Researcher: The target is a DUF4325 domain-containing protein from Gammaproteobacteria, possibly just one domain of it: MNTIKVYDLTGRNAISMQKGDKIYQILIENIMEKQKTILDFKDVSLFASPFFNAAIGHLLKDITIDELLIYMEPTNLNDTGKELLNLVISNALSFYSEKENKSE

The starting design is a nanobody: EVQLVESGGGVVQPGGSLRLSCVASRIIVEERPMAWYRQTPGNQRDWLATIMPTGFKFYADSVKGRFTVSRDNAKNTVYLQMNSLRPEDTALYYCRDLESGYWGQGTLVTVSS

Here is the predicted structure of the unmutated complex.
């Protein structure tokens, strides 16, 4: 079990692909080691799709929605962040699984 | 072993609503991601929604805005509220504990006039 304070990596604004990539690298390493990661978004107030796509959506290229949700749990997201994350995940599932594996 | 028992399925008209229940044994639903799936004959099970230990909820595009996942921790039960039902929602609906991978037996939902 690992807890990552996203604010320490992004500050108030989780908006860029580059900051998303930092989160992705931590997540993929922990997933490969079968370790759960809690992403703590306390004090992160502004979000954009490039951040969530890079950090989380990209994982769905190689893992299933079930594997993602076993090993990653967001906490303290504001309402905008919750809505955007769900949208990014839904779009990534459609994008990566249009021929296969969307339900696995 | 983990046991999941779905109920609440039935026959309903288009536009109607149903609430499915999944009662769990030998696990605590609050402590792990719990998911709903559905399956039509000859097809894979399709993911619909997951509720996380923190209460965070994720939905597939096909049901977002119409279905709501929730839970009652005191009853160790997960729910799927299904509104604005359509004939294409006709399926066998399953609950799943993602950590164990165990499935319930399913509950049948039929949407037709």
């Amino acid at each position: 079990m690992n807890t990552i304070k996203v604010y320490d990596l992004t500050g108030r604004n989780a908006i860029s692909m580059q900051k998303g990539d930092k989160i992705y690298q931590i997540l993929i390493e922990n997933i490969m080691e079968k370790q759960k990661t809690i992403l703590d978004f306390k004090d992160v107030s502004l979000f954009a799709s490039p951040f969530f796509n890079a950090a989380i959506g990209h994982l769905l290229k190689d893992i299933t929605i079930d594997e993602l949700l076993i090993y990653m749990e967001p906490t303290n997201l504001n309402d905008t962040g919750k809505e955007l994350l769900n949208l990014v995940i839904s779009n990534a599932l459609s994008f990566y699984s249009e021929k296969e594996n969307k339900s696995e | 072993e983990v046991q999941l028992v779905e109920s609440g399925g039935g026959v309903v008209q288009p536009g109607g609503s149903l609430r499915l229940s999944c009662v769990a044994s030998r696990i605590i639903v609050e402590e792990r991601p719990m998911a709903w799936y559905r399956q039509t004959p000859g097809n894979q099970r399709d993911w619909l929604a997951t509720i996380m230990p923190t209460g965070f909820k994720f939905y597939a595009d096909s049901v977002k805005g119409r279905f709501t996942v929730s839970r009652d921790n005191a009853k160790n039960t997960v729910y799927l509220q299904m509104n604005s039902l359509r004939p294409e929602d006709t399926a066998l609906y399953y609950c799943r504990d993602l950590e164990s991978g165990y499935w319930g037996q399913g509950t049948l939902v039929t949407v037709s006039s």

Numbering each chain sequentially, without an antibody scheme, how does it sit?

Modeller: All the structures and binding effects here are computed, not measured. CDR2 makes most of the contacts, lying across the target's helical L69, the strand residues E73 and P74, and a helical stretch from K82 to S90. The binder's Y37 and R96 form a hydrogen bond and a salt bridge with target D66. Its W47 rests on target I65 and L93, and its L98 on D66 and I70.

Researcher: What about M52R with T54Y? Binder M52 lies against target L69 and E73, and T54 hydrogen-bonds to E73.

Modeller: That mutant is expected to be a much weaker binder than the starting design. It has no reliable pose. Tyrosine may be too bulky to replace threonine's short hydroxyl, but either mutation could be responsible.

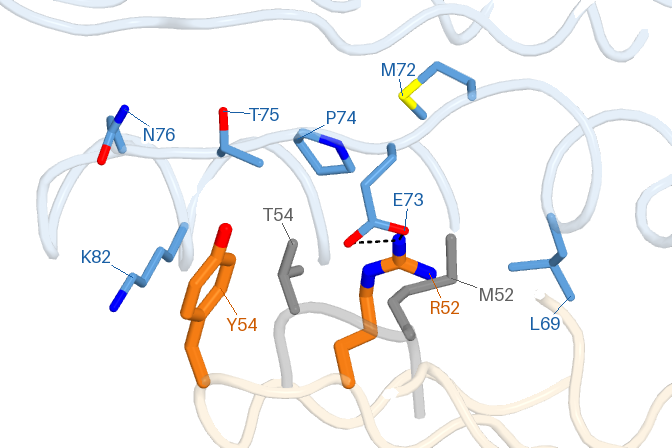
M52R and T54Y near target L69, E73 and P74, with old side chains gray, new ones orange and target residues blue. Only one of the repeated predictions is pictured each time, with dashes for its possible hydrogen bonds; the description keeps to bonds found in a majority of the models.

Researcher: And M52W with P53N? The proline also rests on target E73.

Modeller: A weaker binder is expected. W52 reaches target P74 as well, but N53 only grazes E73, and binder F58 loses L69 and P74. The large indole may displace its neighbour.

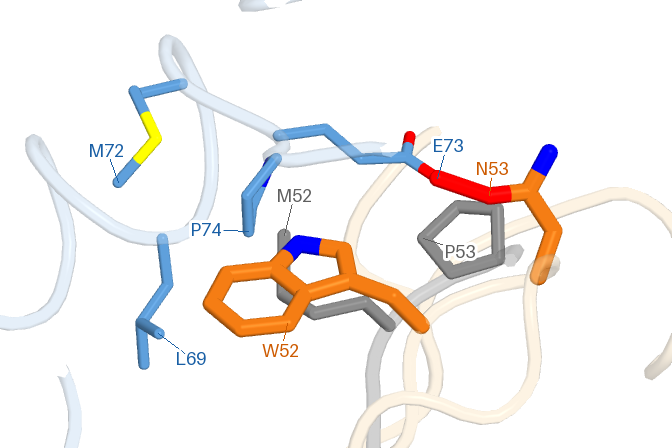
M52W and P53N beside target L69, E73 and P74.

Researcher: Binder F56 covers target P74, L77 and K82, while F58 covers L69, P74, L85, N86 and I89. What do F56L and F58K do?

Modeller: They give what is expected to be a much weaker binder, with no convincing placement. Putting lysine's charge on a largely hydrophobic patch is a plausible cost.

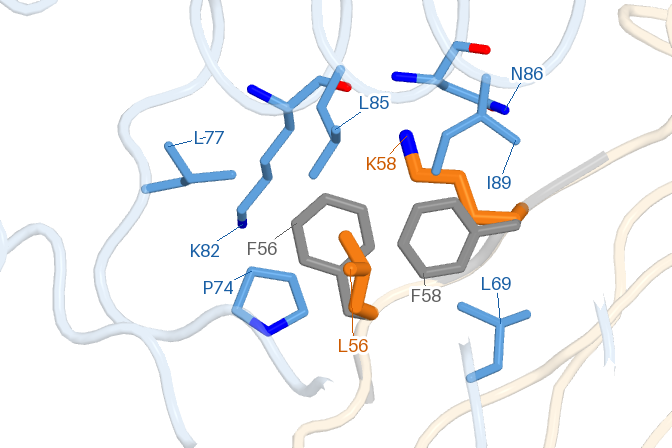
F58K and F56L laid onto the earlier design's pose, near target L69, P74, L85 and I89.

Researcher: Suppose F56W enlarges the ring on target P74, alongside Y59F. Binder Y59 has backbone hydrogen bonds with target N86 and S90.

Modeller: Expect a much weaker binder. The pose is uncertain. Backbone bonds shouldn't need tyrosine's hydroxyl, so I suspect the tryptophan's bulk, though it isn't tested alone.

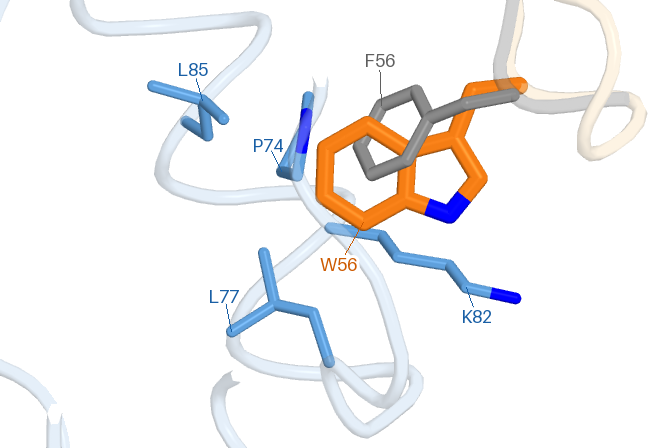
F56W near target P74, L77, K82 and L85.

Researcher: How about M52N, at the contact with target L69 and E73, plus K57S? Binder K57 only brushes target N86.

Modeller: This is expected to be a far weaker binder. N52 keeps E73 but loses L69, while S57 still only brushes N86. Asparagine may be too short to bridge the site.

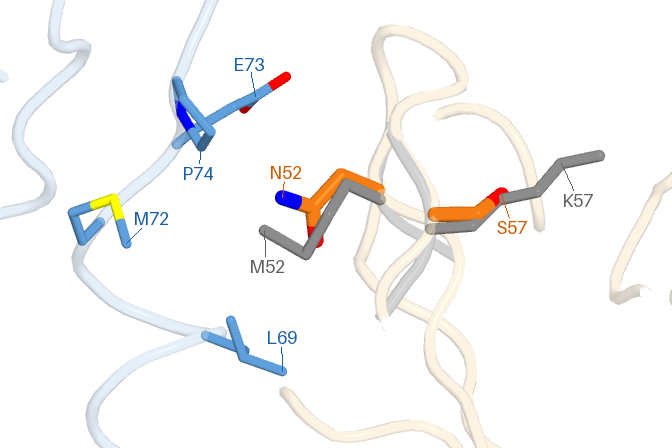
M52N and K57S with target L69, M72 and E73.

Researcher: What if P53I replaces the proline on target E73, and F56L the ring on P74, L77 and K82?

Modeller: The prediction is a much weaker binder, without a dependable pose. Both mutants containing F56L fare badly, so branched leucine may fit poorly, although losing proline could also alter the loop.

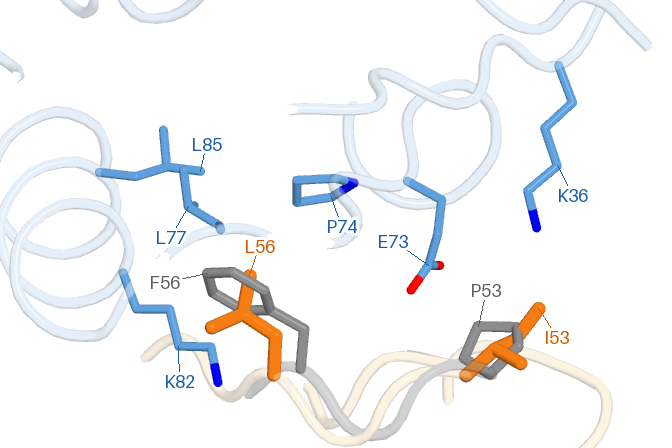
F56L and P53I near target E73, P74, L77 and K82.

Researcher: And F56E at that same site, with L98H? Binder L98 sits on target D66 and I70.

Modeller: A far weaker binder is expected, and no clear complex emerges. Both mutations put polar groups on hydrophobic contacts, and nearby target K82 apparently offers glutamate no rescue.

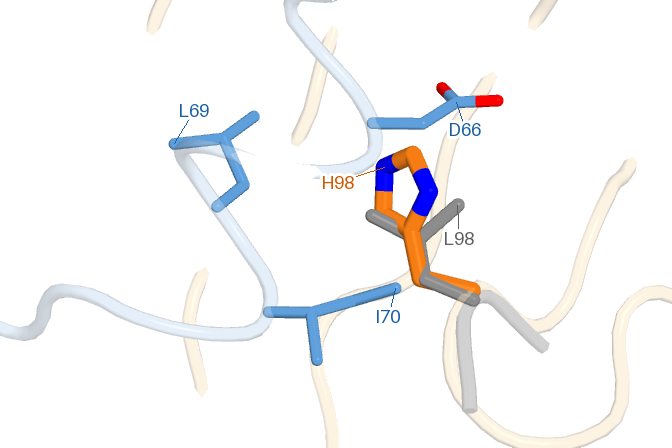
L98H beside target D66, L69 and I70.

Researcher: Take M52Y and Y59Q, changing the residues at target L69 and E73, and at N86 and S90.

Modeller: The pair is expected to make a weaker binder. Y52 hydrogen-bonds to the backbone of target L69 and M72, but the pose shifts. Q59 only skims N86 and S90, and binder L98 trades D66 and I70 for L69. Those losses may outweigh the new bonds.

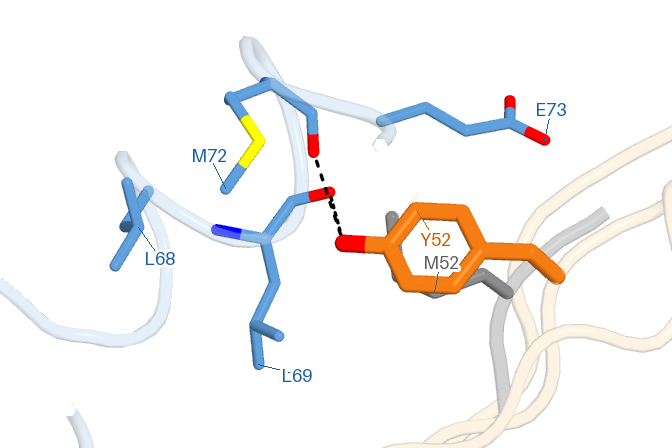
M52Y beside target L69, M72 and E73.

Researcher: What about M52I, over target L69 and E73, with F58W, over L69, L85 and I89?

Modeller: It is expected to be a much weaker binder, and its position is unresolved. Branching at 52 or extra bulk at 58 could crowd their shared contact, L69.

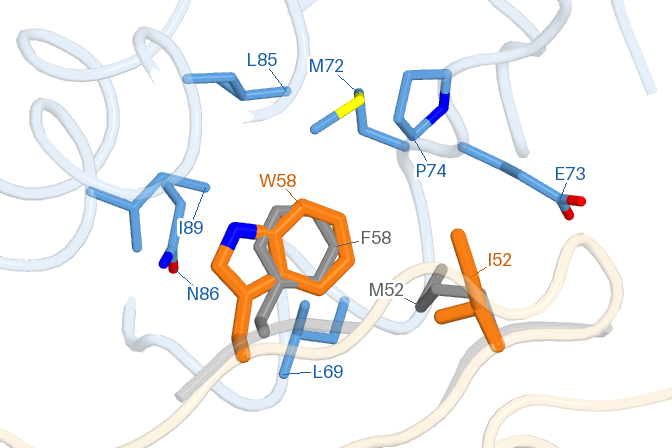
F58W and M52I near target L69, E73, L85 and I89.

Researcher: M52 and P53 both touch target E73. How do M52A and P53D fare?

Modeller: Expect a far weaker binder, with no trustworthy pose. Alanine probably leaves a gap, and aspartate may repel E73.

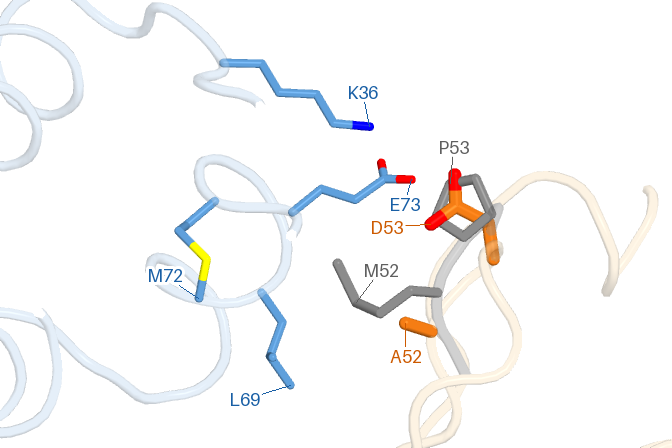
M52A and P53D near target L69, M72 and E73.

Researcher: Binder P33 lightly touches target L69 and I70, and R96 pairs with D66. What happens with P33G and R96F?

Modeller: That should be a weaker binder, by the prediction. G33 has no lasting contact, and F96 lies against D66 without a salt bridge. Losing the charge pair is a likely cost, and glycine may loosen CDR1.

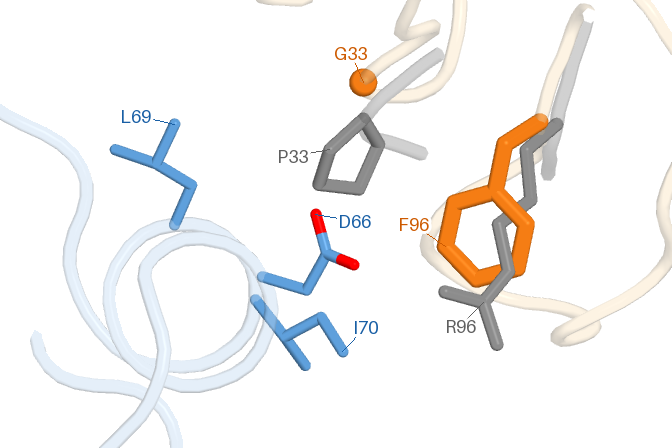
R96F and P33G near target D66, L69 and I70.

Researcher: Back at the pair touching target E73, what about M52S and P53Y?

Modeller: The mutant is expected to be a weaker binder. S52 hydrogen-bonds to E73 and Y53 rests against it, but position 52 no longer reaches L69, which may matter. Target N86 gains a backbone bond from binder K57 while losing F58 and Y59.

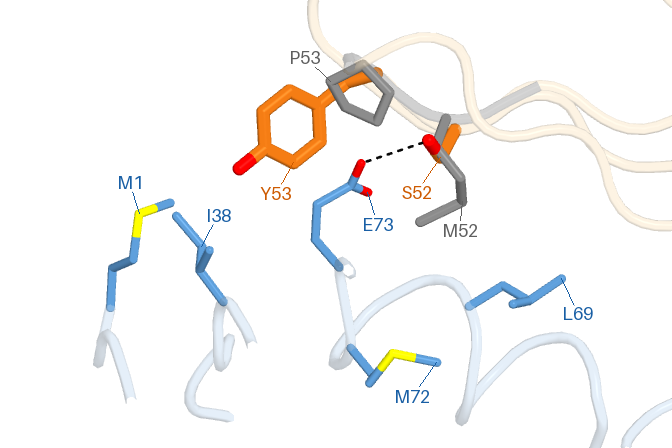
M52S and P53Y with target L69, M72 and E73.

Researcher: And F56M, over target P74, L77 and K82, with K57L, which changes the residue grazing N86?

Modeller: Predicted binding is about unchanged, so the starting design remains the best design so far. M56 keeps the old contacts and adds target L85, though binder F58 loses P74. L57 still grazes N86. Flexible methionine seems able to cover the ring's surface.

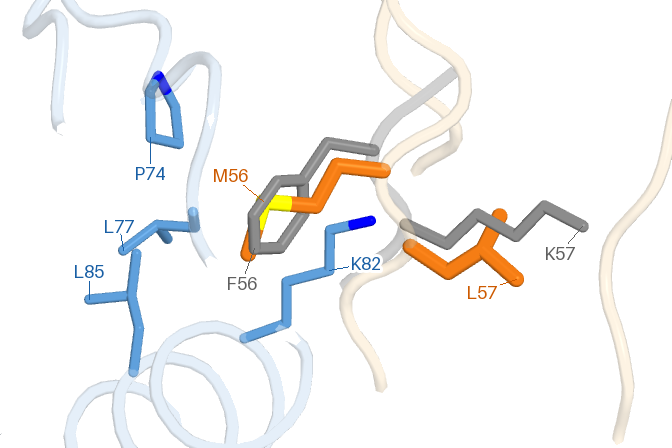
F56M and K57L with target P74, L77, K82 and L85.

Researcher: What do M52Q and K57E do, replacing the methionine on target L69 and E73 and the lysine near N86?

Modeller: This is expected to be a stronger binder, and it becomes the best design so far. Q52 hydrogen-bonds to the backbone of target L69 and M72 while staying against E73. E57 makes a backbone bond to N86, and binder P33 settles on I70. Glutamine may combine methionine's reach with a useful amide, though the mutations share the credit.

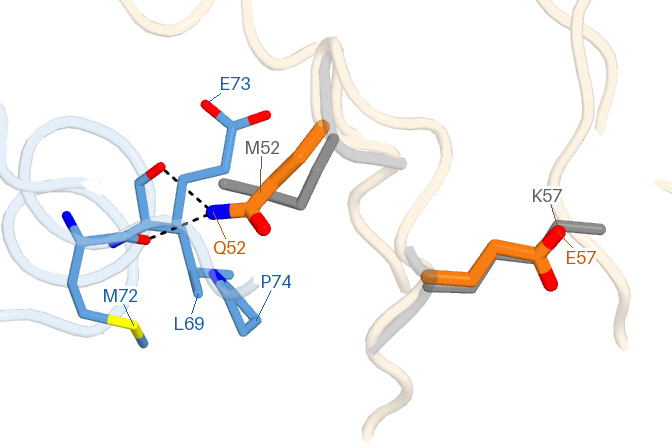
M52Q and K57E with target L69, M72 and E73.

Researcher: On that design, what about F56Q and E99Q? F56 covers target P74, L77 and K82, and binder E99 forms a salt bridge with target K36.

Modeller: It is expected to be neither stronger nor weaker, and isn't carried forward. Q56 keeps P74 and K82, while Q99 has no persistent contact. The salt bridge seems dispensable, and a long, neutral chain seems adequate at 56.

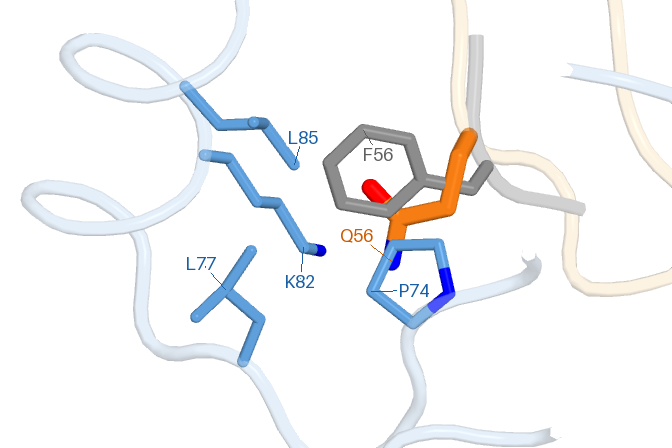
F56Q beside target P74, L77 and K82.

Researcher: How about E31D and F58V? Binder E31 has no regular target contact, and F58 now lies on target L69, P74, L85 and I89.

Modeller: A stronger binder is expected, making this the best design so far. V58 touches L69, N86 and I89, binder F56 leaves L77, and D31 stays out of contact. Compact valine may let the loop seat better, though an indirect effect of D31 is possible.

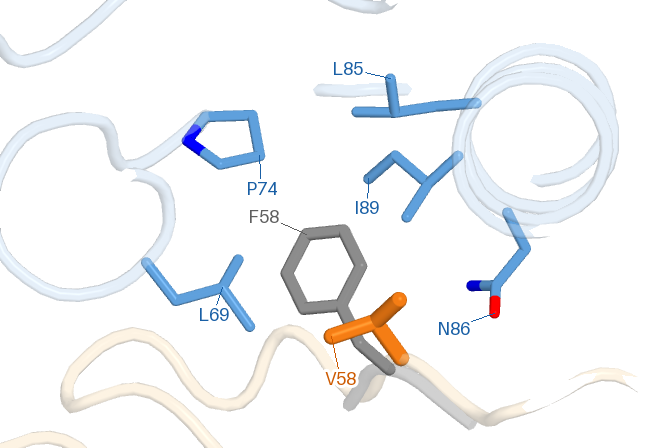
F58V among target L69, N86 and I89.

Researcher: Here F56 rests on target P74, K82 and L85, and E57 has its backbone bond to N86. What of F56T and E57Q?

Modeller: They are expected to make a much weaker binder. T56 hardly reaches P74, and Q57 only grazes N86. Binder T54 loses a bond to the P74 backbone, and V58 loses N86. Threonine is probably too short to support this stretch.

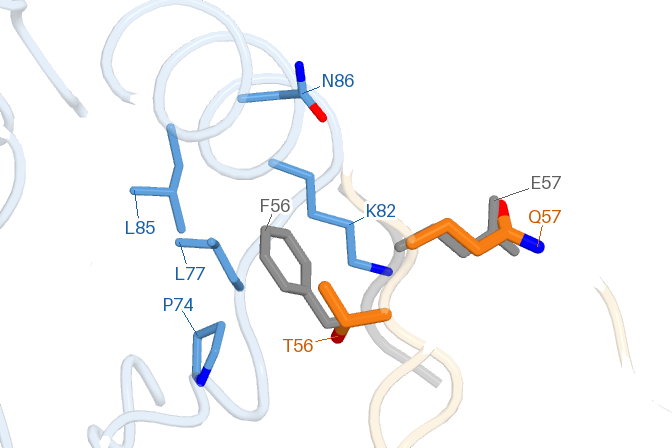
F56T and E57Q near target P74, K82, L85 and N86.

Researcher: And V58L with Y59S? The valine touches target L69, N86 and I89, and the tyrosine's backbone bonds to N86.

Modeller: Expect a weaker binder than the best design so far. L58 adds target I65 and S59 keeps the backbone bond, so the contacts don't explain the drop.

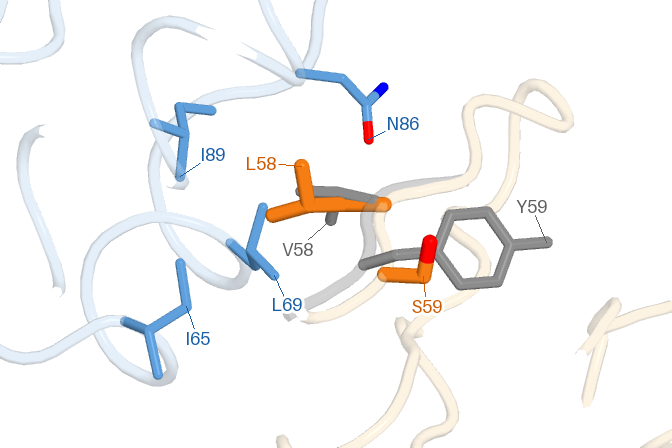
V58L and Y59S with target I65, L69, N86 and I89.

Researcher: What about T54S and R96K? Binder T54 hydrogen-bonds to target E73 and the P74 backbone, and R96 pairs with D66.

Modeller: This mutant is expected to be a stronger binder, so both mutations are kept. S54 preserves the hydrogen bonds, K96 preserves the salt bridge, and binder Y37 now also packs against D66. Slimmer side chains may allow a closer fit with the same chemistry.

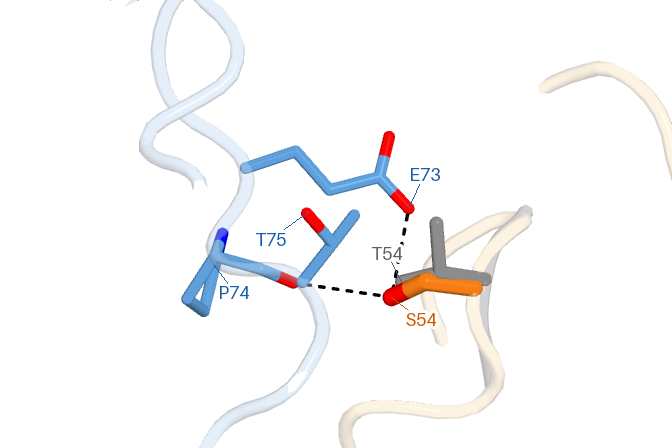
T54S beside target E73, P74 and T75.

Researcher: Which design is best overall?

Modeller: That one, carrying E31D, M52Q, T54S, K57E, F58V and R96K: EVQLVESGGGVVQPGGSLRLSCVASRIIVEDRPMAWYRQTPGNQRDWLATIQPSGFEVYADSVKGRFTVSRDNAKNTVYLQMNSLRPEDTALYYCKDLESGYWGQGTLVTVSS

It is expected to be a much stronger binder than the starting design, and its interface is predicted with confidence.

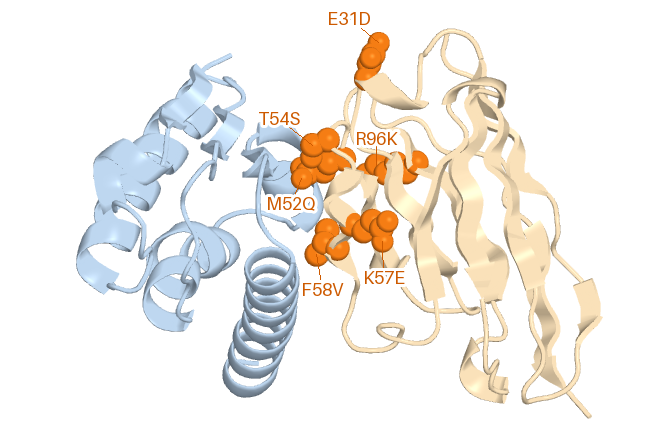
The final complex, with the target pale blue, the binder pale orange and side chains that differ from the start as orange spheres.

Researcher: So what does this target want from a binder?

Modeller: The predictions favor a closely fitted CDR2. That means glutamine at binder position 52 for the backbone of target L69 and M72, proline at 53, and a small hydroxyl at 54 for E73. Position 56 suits phenylalanine over P74 and K82, with methionine or glutamine tolerated. Valine at 58 fits between L69 and I89, while the backbones of E57 and Y59 hold N86. Elsewhere, they favor a positive charge at 96 and binder Y37 for target D66, with W47 and L98 covering hydrophobic surface.

They disfavor very short, branched or bulky residues at 52, leucine, threonine, tryptophan or glutamate at 56, and lysine or tryptophan at 58. Since the mutations come in pairs, each of these preferences remains an inference.